Scientist: The target is a septal ring lytic transglycosylase of the RlpA family, from Paenimyroides ceti, or possibly one domain of it.

Target sequence: MNLRYNPILLILISFIFIGCKSTQNKSKTSFKSEVFACYYHDKFNGRKTASGAKFSNHKLTAAHKTLAFGTKLRVTNVVNNKSVDVIVNDRGPFSKGLELDLSKKAFMKITDDKKHGRLKVTIEKLN

Starting nanobody: QVQLVESGGSLVQPGGSLRLSCAASGRTFGIDSVGWFRQAPGKEREFVAAIDWSDGSTNYADSAKGRFTLSRDNTKNTVYLQMNSLKPDDTAVYYCAAEELYYYGGGYSRIDYWGQGTQVTVSS

The two are predicted to dock like this:
């Protein structure tokens, strides 16, 4: 076995093949397309979510009305095609025209303008 | 800043009706929507219904459609959930929730407020 290998292969595998090994997400199911996501106000930091978790705008989490807690989502901004992965741990939003609420960290990773308060996104279930 | 007080939870027989109330007080002018969620023992909290605070439009979970009606009294900052044809599966703690939107630039951020819940039990 000639796997003494290659710093180059390791570097490429750890970065490129992590993307290629997203076959672990091969049951990638589009849940919703072209829906709107908002984010939590910082006043929510430290409060208990509907799942009982302590909320932090510094973590990668989401709220959804109906998805089970612990659901992993890939959220893609349709304007710039940036994505972020989040875990559902809260309920809501239930205001008209909103599908998903993101932690501020998750929202800011994919926003095309930091002044935006909502994004048009595609949502995919990863588990 | 916003307080929500639920009332009206009770023990009823299958096929019965209940009316739940959610009274909002405090700084209520920023409320965008009010909704009801419920949590049965050993289950996750689930959406039941919501009403838009400005135009009164409603949205229902499939489990509530045709049996539950959400309405608002604008003069009292109170939301009502009329529950008809109640089934044992409707047994839960019912929570009122309000969403407040903080507008800036071209969008907003959100904060939620929750009541302490009111128990509904549907049992013979």
């Amino acid at each position: 076995m000639n796997l003494r290998y290659n710093p180059i292969l390791l570097i490429l595998i750890s970065f490129i093949f992590i993307g290629c090994k997203s076959t672990q997400n091969k049951s990638k199911t589009s849940f919703k397309s072209e829906v709107f996501a908002c984010y939590y106000h910082d006043k929510f930091n430290g409060r208990k979510t509907a799942s009982g978790a302590k909320f932090s705008n510094h973590k990668l989490t989401a709220a959804h009305k109906t998805l089970a807690f612990g659901t992993k989502l890939r959220v893609t901004n349709v304007v710039n095609n940036k994505s972020v992965d989040v875990i559902v741990n809260d309920r809501g939003p239930f205001s008209k025209g909103l599908e998903l609420d993101l932690s501020k960290k998750a929202f800011m990773k994919i926003t095309d303008d930091k002044k935006h308060g909502r994004l048009k996104v595609t949502i995919e279930k990863l588990n | 800043q916003v307080q929500l007080v639920e009332s009206g939870g009770s023990l009823v027989q299958p096929g019965g009706s209940l009316r739940l109330s959610c009274a909002a007080s405090g700084r209520t002018f920023g409320i965008d929507s009010v909704g009801w969620f419920r949590q049965a023992p050993g289950k996750e909290r689930e959406f039941v219904a919501a009403i838009d605070w400005s135009d009164g439009s409603t949205n229902y979970a499939d489990s509530a459609k045709g049996r539950f009606t959400l309405s608002r009294d604008n003069t009292k900052n109170t939301v009502y959930l009329q529950m008809n044809s109640l089934k044992p599966d409707d047994t839960a703690v019912y929570y009122c929730a309000a969403e407040e939107l903080y507008y800036y630039g071209g969008g907003y951020s959100r904060i939620d407020y929750w009541g302490q819940g009111t128990q509904v039990t549907v049992s013979s």

Where does the nanobody sit?

Colleague: Numbering each chain sequentially, not by an antibody scheme, it covers the target's Pro93, Phe94 and Ser95 loop and the stretch from Cys38 to Phe44, near Asp101. CDR3 makes much of the contact, while the framework reaches the target's Arg91. All structures and binding effects here are computed, and may be mistaken.

Scientist: What does changing the binder's Gly106 to His in CDR3 do?

Colleague: It scores about level with the start, which remains the working design. Glycine only grazes the target's Lys115 and Gly117. Histidine rests against Lys115, with no apparent benefit.

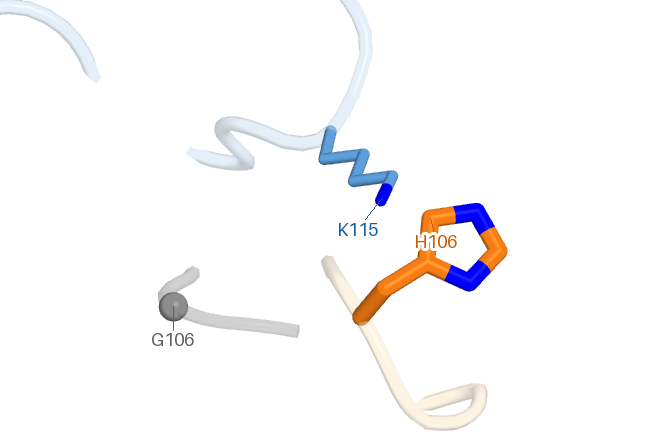
Gly106 to His beside the target's Lys115, with the old side chain gray, the new one orange and target residues blue. Dashes in these pictures mark polar contacts in a single prediction; a bond that most other predictions lack is treated as absent in the text.

Scientist: And Glu99 to Ile, Gly107 to Ile and Asp112 to Val together, all in CDR3?

Colleague: That scores far below the start. Ile107 meets the target's Tyr39 and Lys115, and Val112 its Phe44. Ile99 still touches the target's Pro93 and Phe94 but cannot make glutamate's hydrogen bonds to the Phe94 and Ser95 backbone or the Ser95 side chain. That loss is a plausible cause, though this trial cannot separate the changes.

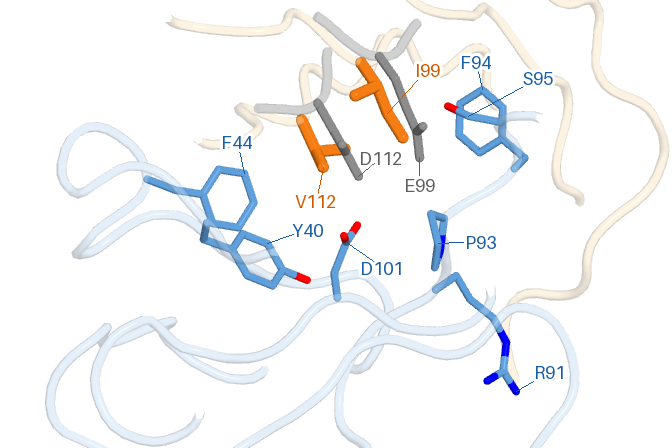
Glu99 to Ile and Asp112 to Val, with target residues including Phe44, Pro93, Phe94 and Ser95.

Scientist: What about the binder's Leu101 to Phe, in the same loop?

Colleague: It is predicted to bind more tightly and becomes the working design. Leucine hardly reaches the target's Ser95, whereas phenylalanine lies against both Ser95 and Leu98. The broader ring probably covers that surface better.

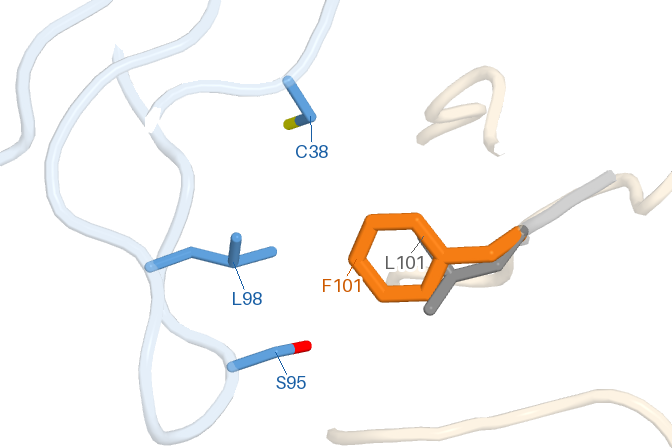
Leu101 to Phe near the target's Cys38, Ser95 and Leu98.

Scientist: Suppose we change the binder's Glu99 to Asp.

Colleague: Predicted binding is much weaker. Aspartate keeps the hydrogen bonds to the target's backbone but loses the one to the Ser95 side chain, along with the Pro93 contact. The binder's Ser33 also lets go of Ser95. Since the charge is unchanged, glutamate's extra reach seems to matter.

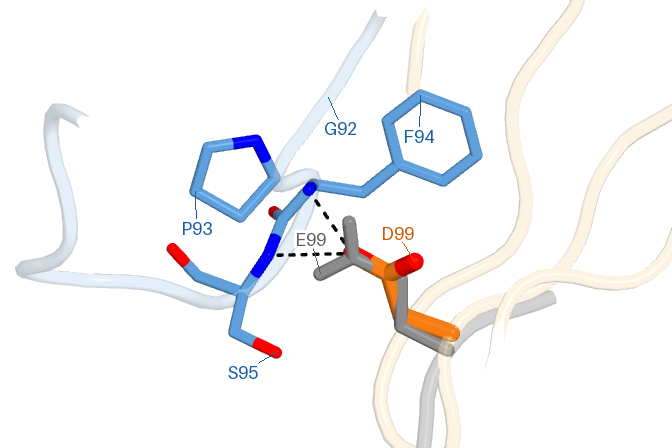
Glu99 to Asp beside the target's Pro93, Phe94 and Ser95.

Scientist: How about Val34 to Phe in CDR1, Ser57 to Lys in CDR2 and Tyr108 to Leu in CDR3?

Colleague: The combination scores well below the working design. Phe34, like valine, only brushes the target's Phe94, and Lys57 finds no steady partner. Leu108 gains a backbone hydrogen bond with the target's Gly117 but gives up Arg118. The binder's Asp32 also loses its hydrogen bond to the target's Ser95. No single change can be blamed.

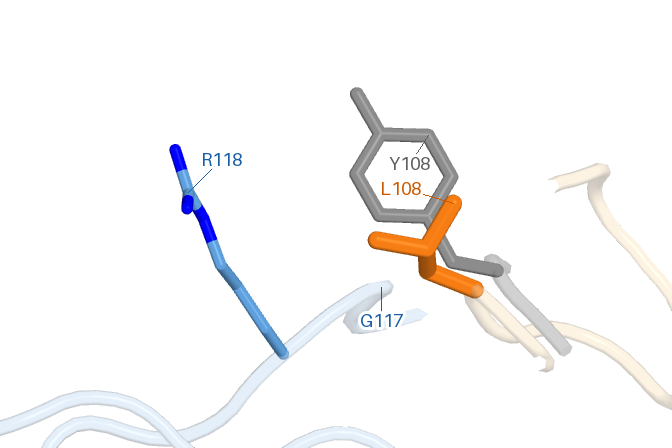
Tyr108 to Leu near the target's Gly117 and Arg118.

Scientist: And Asn59 to Ile, in CDR2?

Colleague: This one is predicted to bind more weakly. Both side chains skim the target's Lys65, and isoleucine also skims Phe94. Elsewhere, the binder's Arg110 trades the target's Cys38 and Pro93 for Tyr40, and its Trp114 leaves the target's Arg91, so the cost may be indirect.

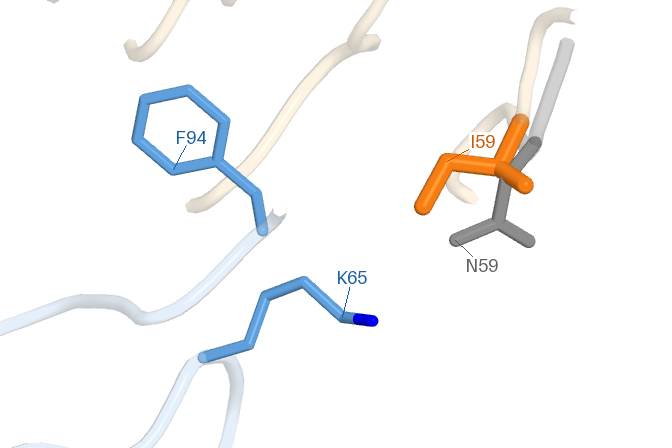
Asn59 to Ile near the target's Lys65 and Phe94.

Scientist: What happens with Gly105 to Tyr in CDR3?

Colleague: It scores below the working design. Neither residue touches the target steadily, so contacts don't explain it. The loop may need glycine's backbone freedom.

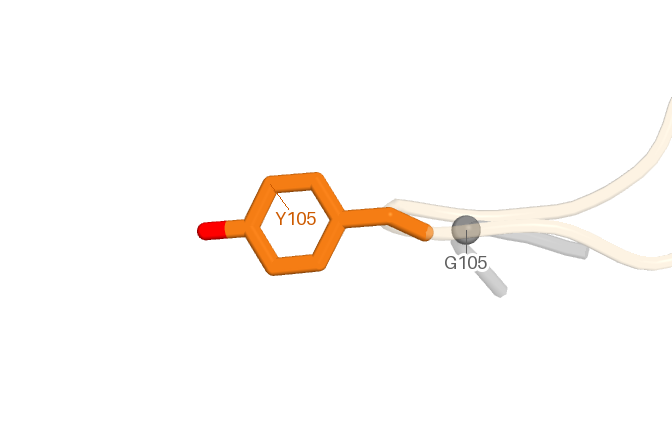
Gly105 to Tyr, with no target residue close enough to draw.

Scientist: And the binder's Asp112 to Ala?

Colleague: The prediction is essentially unchanged, so Asp112 stays. Alanine removes a negative charge near the target's Asp90 but scarcely touches Phe44. Relieving that repulsion is apparently not enough.

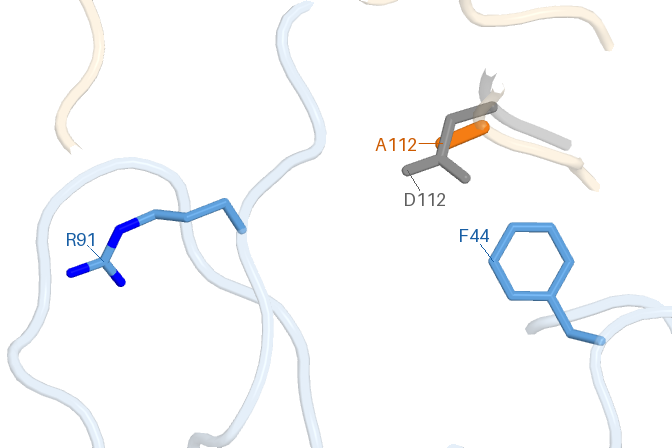
Asp112 to Ala near the target's Phe44 and Arg91.

Scientist: What about Asp112 to Tyr?

Colleague: That scores above the working design and replaces it, keeping Phe101. Tyrosine nestles against the target's Tyr40, Phe44, Gly92, Pro93 and Phe94, and hydrogen-bonds to its Asp101. Given the alanine result, filling this aromatic patch probably matters more than removing the charge. The gain comes even though the binder's Phe101 loses its contacts with the target's Ser95 and Leu98.

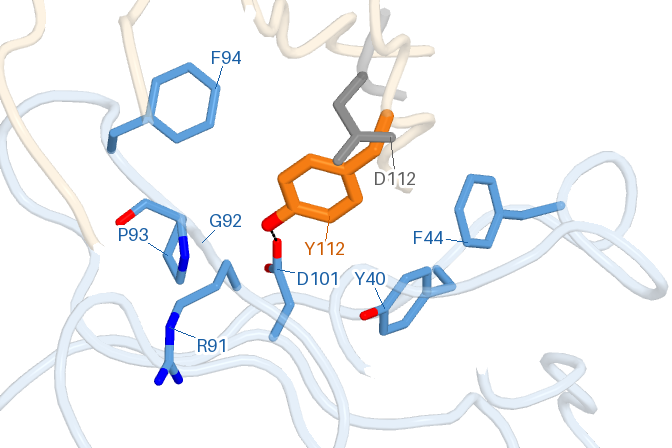
Asp112 to Tyr among target residues including Tyr40, Phe44, Phe94 and Asp101.

Scientist: How does Asp32 to Asn in CDR1 fare?

Colleague: It scores about the same and isn't adopted. Both residues hydrogen-bond to the target's Ser95, which suggests the charge is dispensable.

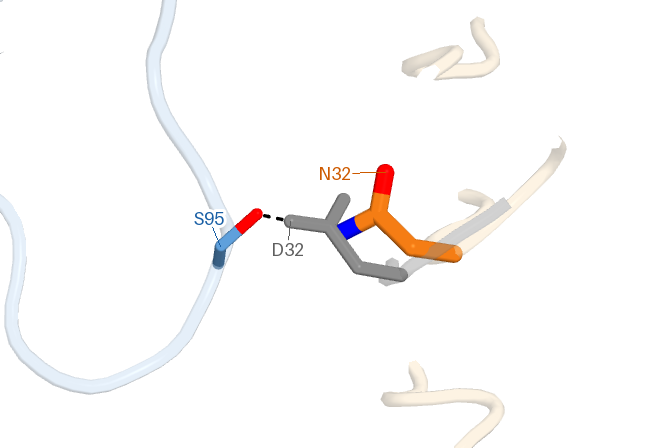
Asp32 to Asn beside the target's Ser95.

Scientist: And Gly35 to Met, also in CDR1?

Colleague: It falls far below the working design. Glycine sits just within reach of the target's Phe94. Methionine yields no reliable binding arrangement, so its contacts can't be read. There may be no room for a long side chain.

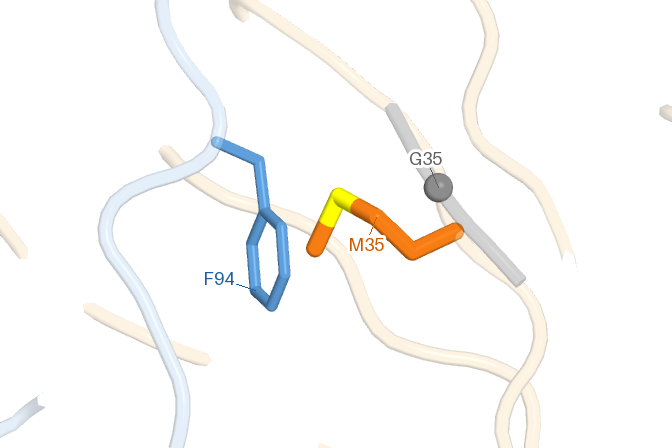
Gly35 to Met near the target's Phe94.

Scientist: What does the binder's Tyr108 to Phe do?

Colleague: Predicted binding hardly moves, and tyrosine stays. Phenylalanine keeps the contact with the target's Gly117 and adds Cys38, while a backbone hydrogen bond to Tyr39 disappears. The hydroxyl seems to contribute little.

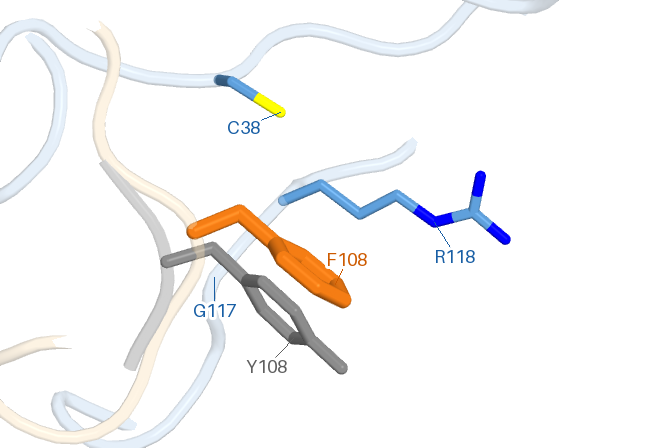
Tyr108 to Phe near the target's Cys38, Gly117 and Arg118.

Scientist: And its neighbour, Ser109 to Ile?

Colleague: Weaker binding is predicted. Isoleucine adds the target's Tyr40 to serine's contacts with Tyr39 and His41, but the binder's Tyr108 loses the target's Gly117, and Arg110 its hydrogen bond to Ser95. The branched bulk may displace the adjoining residues.

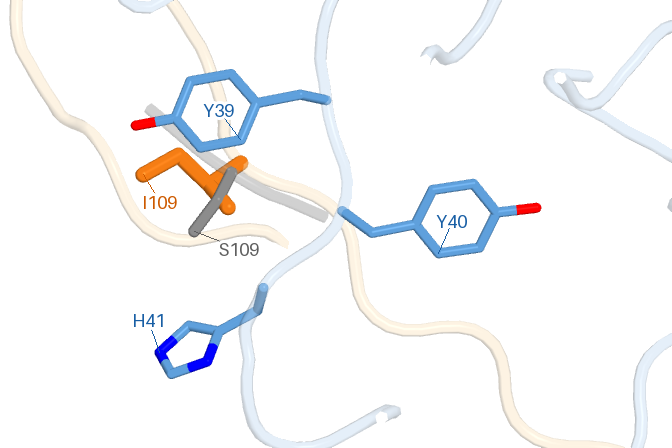
Ser109 to Ile against the target's Tyr39, Tyr40 and His41.

Scientist: What about the binder's Arg110 to Met?

Colleague: It scores on a par with the working design, which stands. Methionine gives up the salt bridge to the target's Asp101 and the hydrogen bond to Ser95. It still lies against Cys38 and Asp101 and pairs its backbone with Tyr39 and His41. That pairing and a long side chain may count for more than charge.

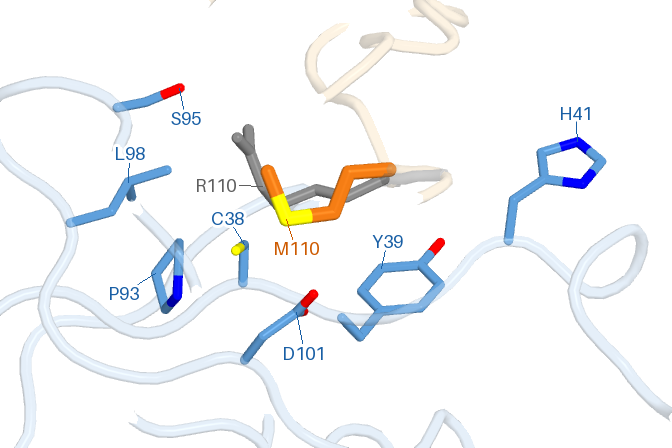
Arg110 to Met, with target residues including Cys38, Tyr39, His41 and Asp101.

Scientist: And Asp32 to Asn, Gly107 to Val and Arg110 to Lys together?

Colleague: This set is predicted to bind more tightly, and all three join the working design. Asn32 keeps the hydrogen bond to the target's Ser95. Val107 presses on the target's Tyr39 and Lys115, where glycine offered almost nothing. Lys110 preserves the backbone pairing and salt bridge and also leans on Tyr39. The binder's Phe101 regains the target's Ser95 and Leu98. Asn32 alone made no difference, but the credit can't be divided further.

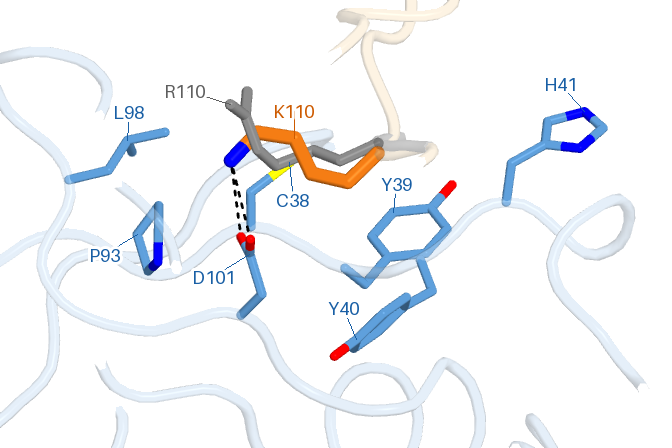
Arg110 to Lys, with target residues including Cys38, Tyr39, His41 and Asp101.

Scientist: What if we change the binder's Tyr112 to Pro?

Colleague: It scores roughly even, so tyrosine remains. Proline loses the target's Gly92, Phe94 and Asp101 but still touches Tyr40 and Phe44, which may be the contacts that count. The binder's Phe47 also picks up the target's Phe94, perhaps compensating.

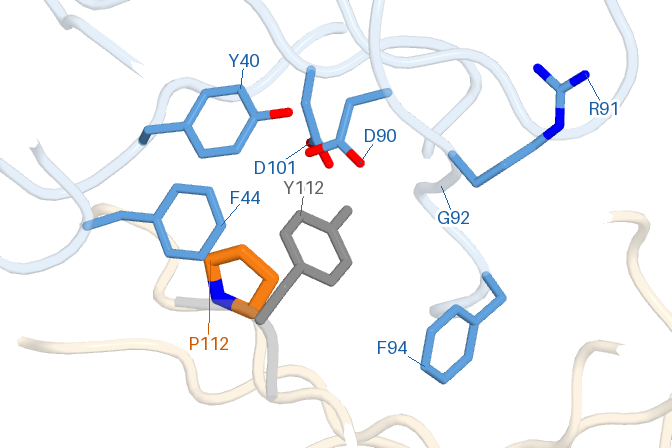
Tyr112 to Pro, with target residues including Tyr40, Phe44, Phe94 and Asp101.

Scientist: Which design is best overall?

Colleague: The one carrying Asp32 to Asn, Leu101 to Phe, Gly107 to Val, Arg110 to Lys and Asp112 to Tyr. It scores far above the start, and its interface is predicted with confidence.

Final sequence: QVQLVESGGSLVQPGGSLRLSCAASGRTFGINSVGWFRQAPGKEREFVAAIDWSDGSTNYADSAKGRFTLSRDNTKNTVYLQMNSLKPDDTAVYYCAAEEFYYYGGVYSKIYYWGQGTQVTVSS

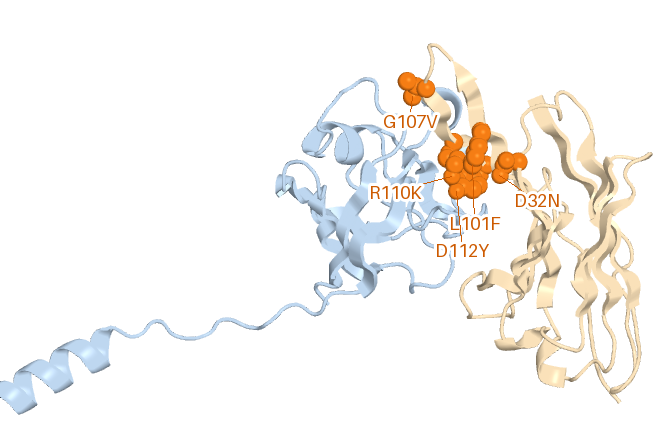
The whole final complex, with the target pale blue, the binder pale orange and the changed side chains as orange spheres.

Scientist: So what does this target want from a binder?

Colleague: The predictions favor glutamate at binder position 99, long enough to hydrogen-bond across the target's Phe94 and Ser95, with a polar partner for Ser95 at position 32. They favor phenylalanine at 101, and a ring at 112 that touches the target's Tyr40 and Phe44, whether tyrosine or proline. Position 110 pairs its backbone with the target's Tyr39 and His41 and accepts long side chains, charged or not. Lysine there and valine at 107 are favored only as part of a combination. The framework's Phe37 and Glu44 hold the target's Arg91 in both the starting and final designs, though neither is varied.

The predictions argue against shortening the binder's Glu99, putting isoleucine at 59, or adding bulk at Gly35, Gly105 or Ser109.